# Nanobody variants against the enamine deaminase RidA

The target was the bacterial enamine deaminase RidA.

Target sequence: MSISEVYSKKLNTPLGVFSQAIKVTDPKELLFVSGLTSRAPSGEVVGVGDVKVQTETILENMKSILEEAGGSLADIVKLTVFIRDMEQFDDIHEVRKRYFSAPLPASSMFEVSRLVDKELLIEIEAIAAIGQSGR

Starting nanobody, numbered sequentially like the target: QVQLVESGGGLVQPGGSLRLSCAASRSISRVLAAGWYRQAPGKERESVASHFLKKLTEYADSVKGRFTISRDNAKNTVYLQMNSLKPEDTAVYYCTTQDYSSNLGSWGQGTQVTVSS

Co-folded model of the target and the binder:
């Protein structure tokens, strides 16, 4: 398996924590991670009013799911990020930068009118490619 | 469609300073990211500095502590203050603004910075 960035010079270079595209060749397994929110195992919302804490909680929970599947955050090839308020972009970007390194996942970010619980500020789903060959 | 015009380049001695300006034809108050890239002869274009929606900034390791990016939304202008310039900073500097999620952005025509002793 190989994971590589695909880049076109006809587009601007991304300034955020993402790649223009990620190509996966010969993946052994694909993992589809459901949208995660900032919840403790009890179901309680962690970090009410704090998008940085919520983003951190989501990414730590995502790391745990990937570990159960035999992978890591480095195996994520696509993120989809749903947020309540685009004015919180800088805080979310700063957290994401701490959790990902090159090659960065492909990513989309959307402002949505609501999440399931009004105290949730962010939700993240992911696709990971897990393999052992070529590494 | 946003038009970007870079200015402020020129010839400077090592240790000198320049301030680059990037004037946008439309409001930049809702632009998620604005940045400066540079391309030296025979090299790939590389990120130099980024300014995000509010006050978050990021710099390439090679310029950190010497360069400062800022933006003035009232003037629709992005700046790059370059201090302690070195010959390896010689390049064409390009300004860009982009929507984070769409990869759609604008690209300036560039301004030449030459640092020579």
């Amino acid at each position: 398996m190989s994971i590589s960035e695909v880049y076109s010079k006809k587009l601007n270079t991304p300034l955020g924590v993402f790649s223009q595209a990620i190509k996966v060749t010969d993946p052994k397994e694909l993992l589809f991670v459901s949208g995660l929110t900032s919840r403790a195992p009890s179901g309680e919302v962690v970090g009410v009013g704090d998008v940085k804490v919520q983003t951190e909680t989501i990414l730590e929970n995502m790391k745990s799911i990937l570990e159960e599947a035999g992978g890591s955050l480095a195996d994520i090839v696509k993120l989809t990020v749903f947020i309540r308020d685009m004015e919180q972009f800088d805080d979310i970007h700063e957290v994401r930068k701490r959790y990902f390194s090159a090659p960065l996942p492909a990513s989309s970010m959307f402002e949505v009118s609501r999440l399931v619980d009004k105290e949730l500020l962010i939700e993240i789903e992911a696709i990971a490619a897990i393999g052992q060959s070529g590494r | 469609q946003v038009q970007l015009v870079e200015s402020g380049g020129g010839l400077v001695q090592p240790g000198g300073s320049l301030r680059l300006s990037c004037a946008a034809s439309r409001s930049i108050s809702r632009v998620l990211a604005a940045g400066w890239y540079r391309q030296a002869p025979g090299k790939e274009r590389e990120s130099v500095a980024s300014h995000f929606l509010k006050k978050l900034t990021e710099y390439a390791d090679s310029v950190k502590g010497r360069f400062t990016i800022s933006r003035d939304n009232a003037k629709n202008t992005v700046y790059l203050q370059m201090n302690s310039l070195k010959p390896e900073d010689t390049a064409v500097y390009y300004c860009t603004t982009q929507d984070y999620s769409s990869n759609l952005g604008s690209w300036g025509q560039g301004t030449q910075v030459t640092v020579s002793s």

All structures and effects were computed rather than measured, each effect by comparing how a structure prediction model scored the interfaces.

## The CDR3 loop

The first mutant carried S102A, at a CDR3 serine with no stable contact to the target. The model found it about as likely to bind as the parent sequence, meaning the best design so far. The alanine made no stable contact either, and the parent sequence was kept.

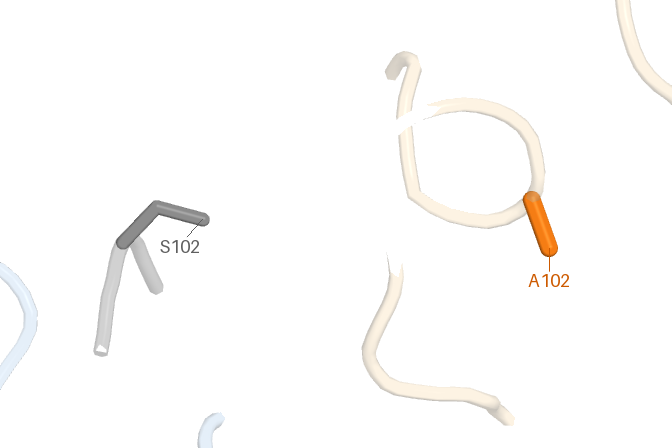
S102A, with the old side chain in gray and the new in orange; target residues, blue in these close-ups, are too distant to appear. The close-ups each come from a single predicted structure, whose polar contacts are dashed; the text counts only contacts that most of the models share.

S106N replaced a CDR3 serine that only grazed target N12. Predicted binding was essentially unchanged. The asparagine found no lasting partner, suggesting that the marginal contact had contributed little, and it was not retained.

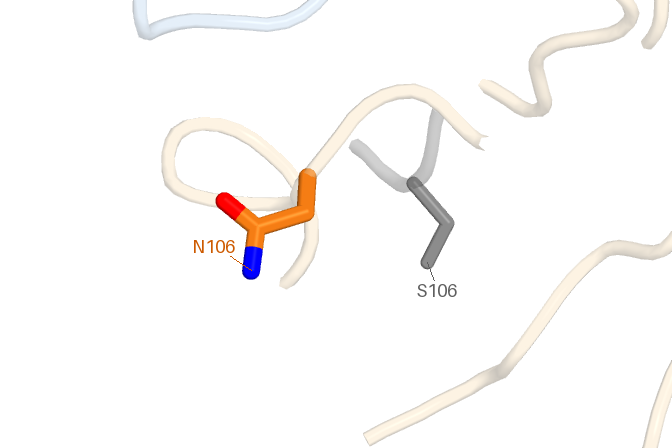
S106N, with no target residue near enough to be drawn.

Y100F removed the hydroxyl from a CDR3 tyrosine in faint contact with target M109. By the score, this mutant was level with the parent sequence. The phenylalanine packed against target F89 and M109, a reasonable hydrophobic match that brought no evident gain, so the tyrosine stayed.

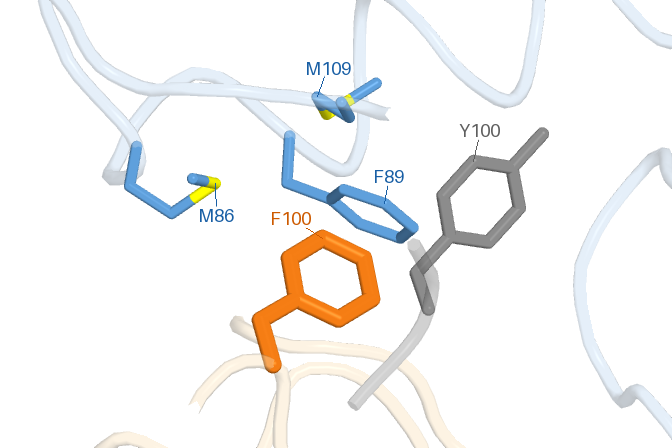
Y100F beside target M86, F89 and M109.

## Contacts around target L15 and E87

In CDR2, L53F replaced a leucine that lay against target E87 and F89 and hydrogen-bonded through its backbone to target D90. The mutant was expected to be a weaker binder and was discarded. The model could not place it with confidence, so its contacts were unknown. The rigid ring may have been too bulky beside this target helix.

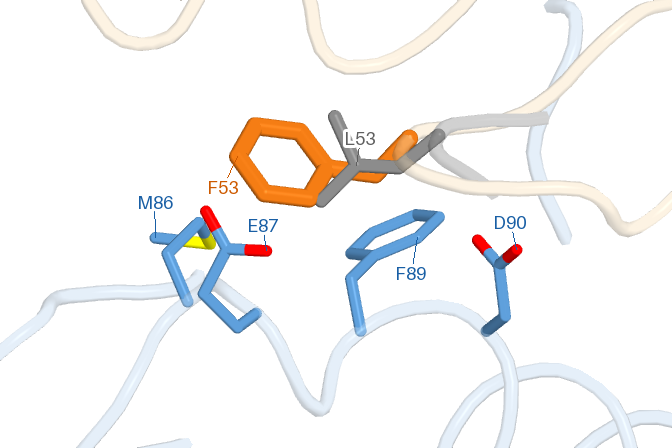
L53F with target M86, E87, F89 and D90.

A34I enlarged a CDR1 alanine that brushed target L15. It was expected neither to help nor to hurt, and was not kept. The isoleucine also merely brushed that leucine, so the extra carbons apparently found little surface to bury.

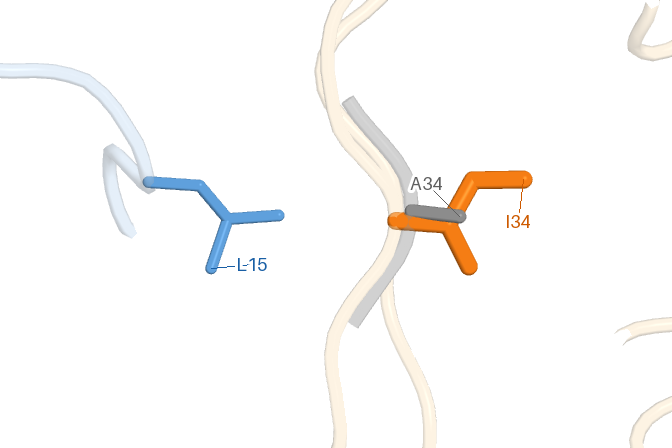
A34I next to target L15.

K54R altered a CDR2 lysine that packed against target E87 and D90, formed a salt bridge with E87 and made a backbone hydrogen bond to D90. Predicted binding stayed about the same. Only the backbone bond survived with arginine, which suggested that the salt bridge was dispensable, at least with a positive charge still present. The lysine was retained.

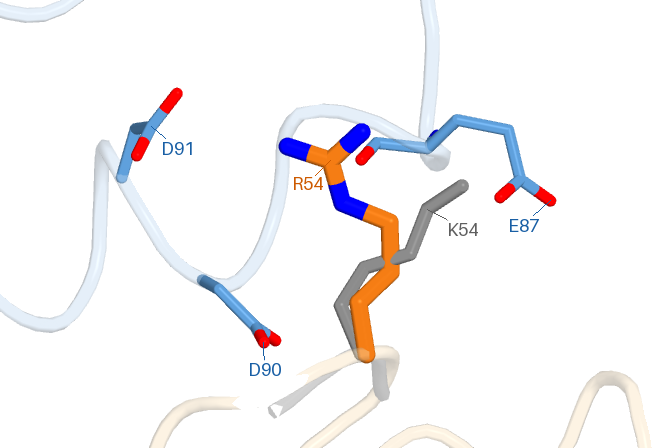
K54R with target E87, D90 and D91.

Q98N shortened a CDR3 glutamine that skimmed the target loop from N12 to L15. The score did not separate the mutant from the parent sequence, which was kept. The asparagine lightly touched target L15 and F18, apparently trading one marginal fit for another.

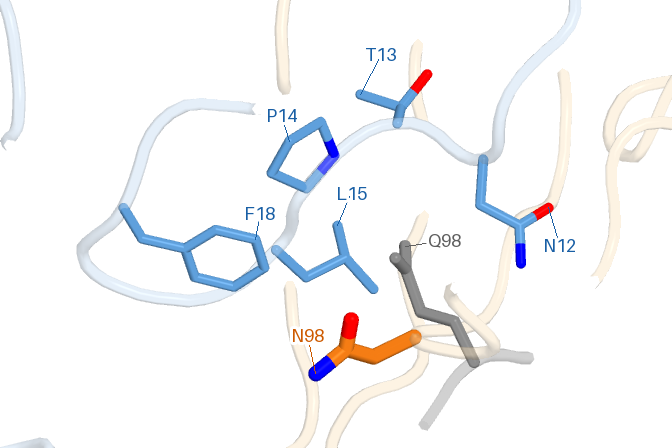
Q98N alongside target N12, T13, P14, L15 and F18.

A33I replaced a CDR1 alanine that rested on target L15. This replacement was predicted to boost binding, and the mutant became the parent sequence. The isoleucine kept the contact and also reached target F89. It probably filled space between these hydrophobic residues that a methyl group had left open.

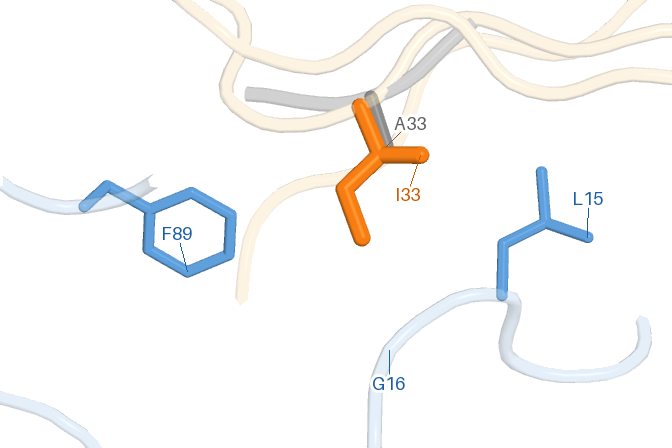
A33I with target L15, G16 and F89.

L53V shortened the CDR2 leucine that packed against target E87 and F89, with its backbone bonded to target D90. The mutant was inferior by the score and was dropped. Valine kept the same partners, so the contacts alone did not explain the decline. Together with L53F, the result suggested a site suited to leucine's particular size and shape.

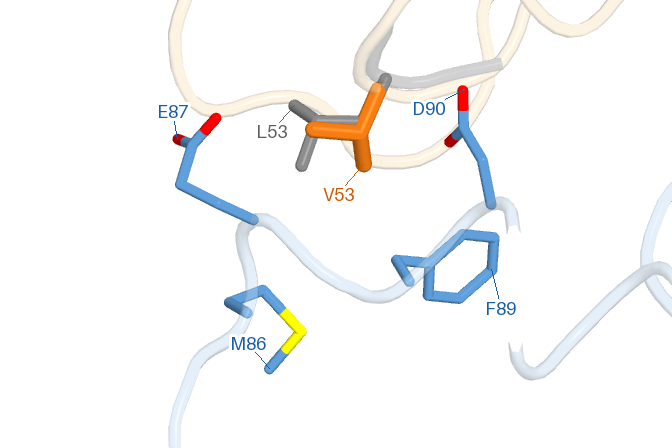
L53V with target M86, E87, F89 and D90.

## CDR3 and the target's N-terminal region

S102A was next made in the parent sequence containing I33, where the serine still lacked a stable target contact. By the model, this mutant was more likely to bind, and it was carried forward. The alanine packed against target Q20, while binder Y100 gained contact with target G16 and a hydrogen bond to the backbone of target V17. CDR3 seemed to have settled closer to the target loop. Since the same replacement had been neutral earlier, its benefit apparently depended on I33.

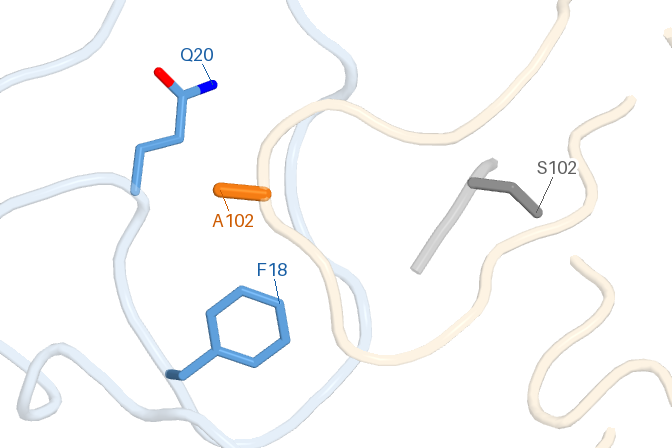
S102A near target F18 and Q20.

G105F put an aromatic ring on a CDR3 glycine that lay just within reach of target N12. It was predicted to diminish binding sharply and was rejected. The phenylalanine packed against target N12, and binder I33 and Y100 gained contact with target V17, as did binder T96 with target L15. However, Y100 lost its contact with target G16 and its bond to V17, and binder L56 left target H93. The added bulk, or the loss of glycine's flexibility, may have disturbed how CDR3 sat.

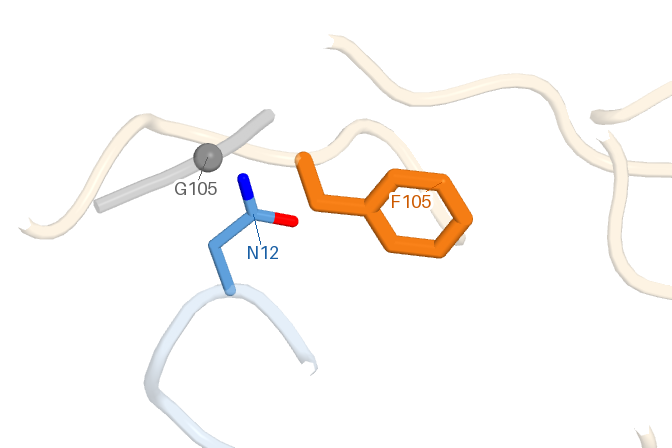
G105F beside target N12.

## The CDR1 loop

I33F replaced the isoleucine that spanned target L15 and F89. The model rated the mutant less likely to bind, so I33 remained. The ring made only glancing contact with target P14 and V17. Binder Y100 gained a hydrogen bond to target R96 and packing against target S107, but binder Y37 and T96 lost hydrogen bonds to target T13 and N12, and Y37 left target L15. Position 33 seemed to suit a side chain larger than alanine but more compact than phenylalanine.

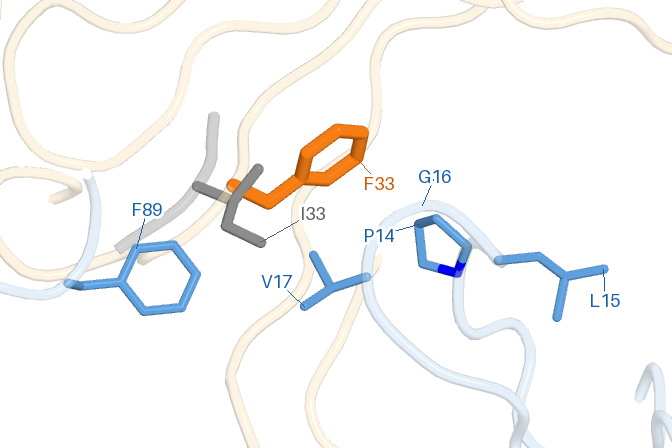
I33F with target P14, L15, G16, V17 and F89.

L32Q introduced an amide in place of a leucine nestled against target M86 and F89. The replacement was expected to hurt and was not adopted. Glutamine kept only the F89 contact, although binder Q98 now met target N12 and binder Y100 bonded to target H93. A polar group was probably a poor partner for this nonpolar patch.

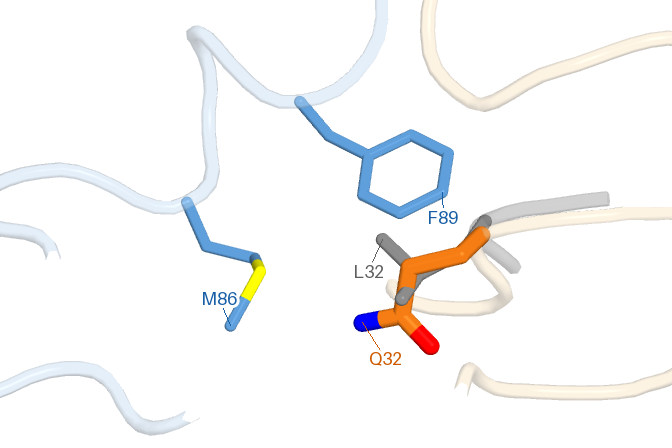
L32Q with target M86 and F89.

## The CDR2 loop

S50D placed a negative charge at a serine that scarcely reached target L15. The mutant was superior by the score and became the parent sequence. The aspartate had no stable target contact, so no direct interaction explained the gain. Binder I33 shifted from target L15 to V17, binder Y100 also packed against V17, and binder T96 met target P14, while binder Y37 lost its hold on target T13. The effect may have come indirectly, through a change in how the target loop was seated.

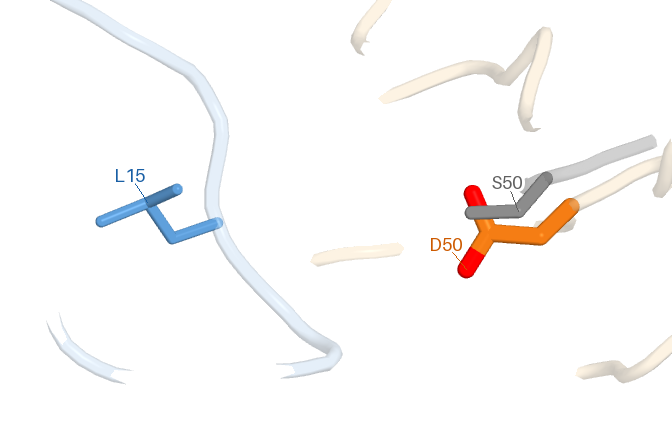
S50D near target L15.

L53V was then made in this parent sequence, whose leucine still contacted target E87, F89 and, through its backbone, D90. The mutant was expected to be a much weaker binder and was discarded. No reliable pose emerged, leaving its contacts unknown. The shorter, beta-branched valine may have supported the CDR2 turn less well than leucine.

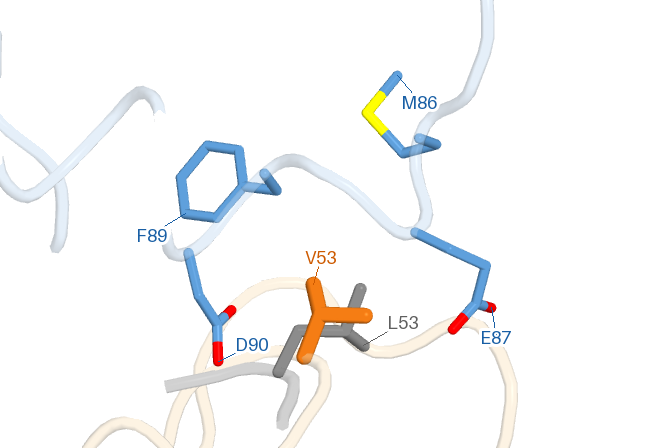
L53V shown with target M86, E87, F89 and D90.

## The interface as a whole

The best design was A33I/S50D/S102A. It was predicted to be a far stronger binder than the starting nanobody, with a moderately confident interface.

Final sequence: QVQLVESGGGLVQPGGSLRLSCAASRSISRVLIAGWYRQAPGKERESVADHFLKKLTEYADSVKGRFTISRDNAKNTVYLQMNSLKPEDTAVYYCTTQDYSANLGSWGQGTQVTVSS

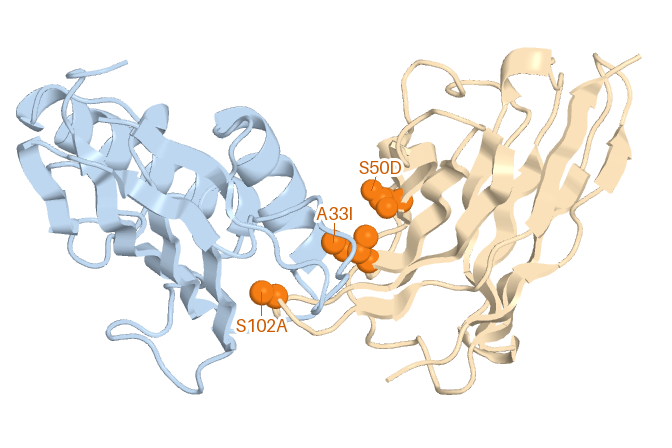
The final complex, with the target in pale blue, the binder in pale orange and side chains that differ from the start as orange spheres.

The predictions favored hydrophobic packing around target F89, supplied by binder L32, I33, F52, L53 and Y100. Leucine was preferred at 32 and 53, and isoleucine at 33. CDR2 also held the neighboring target helix, through backbone hydrogen bonds from binder residues 53 to 56 to target D90. Binder E58 bonded to target H93 and paired with target K97, although neither it nor F52 was varied.

On the other side, binder Y37, T96, Q98 and W107 gathered around target P14. Binder Y100 lay against target V17, F18 and the S107 to M109 strand, and bonded to target R96 and S107. The model favored a small alanine at 102, near target Q20, once I33 was present, and an aspartate at 50 that probably acted indirectly. It disfavored phenylalanine at 33, 53 and 105, valine at 53 and glutamine at 32.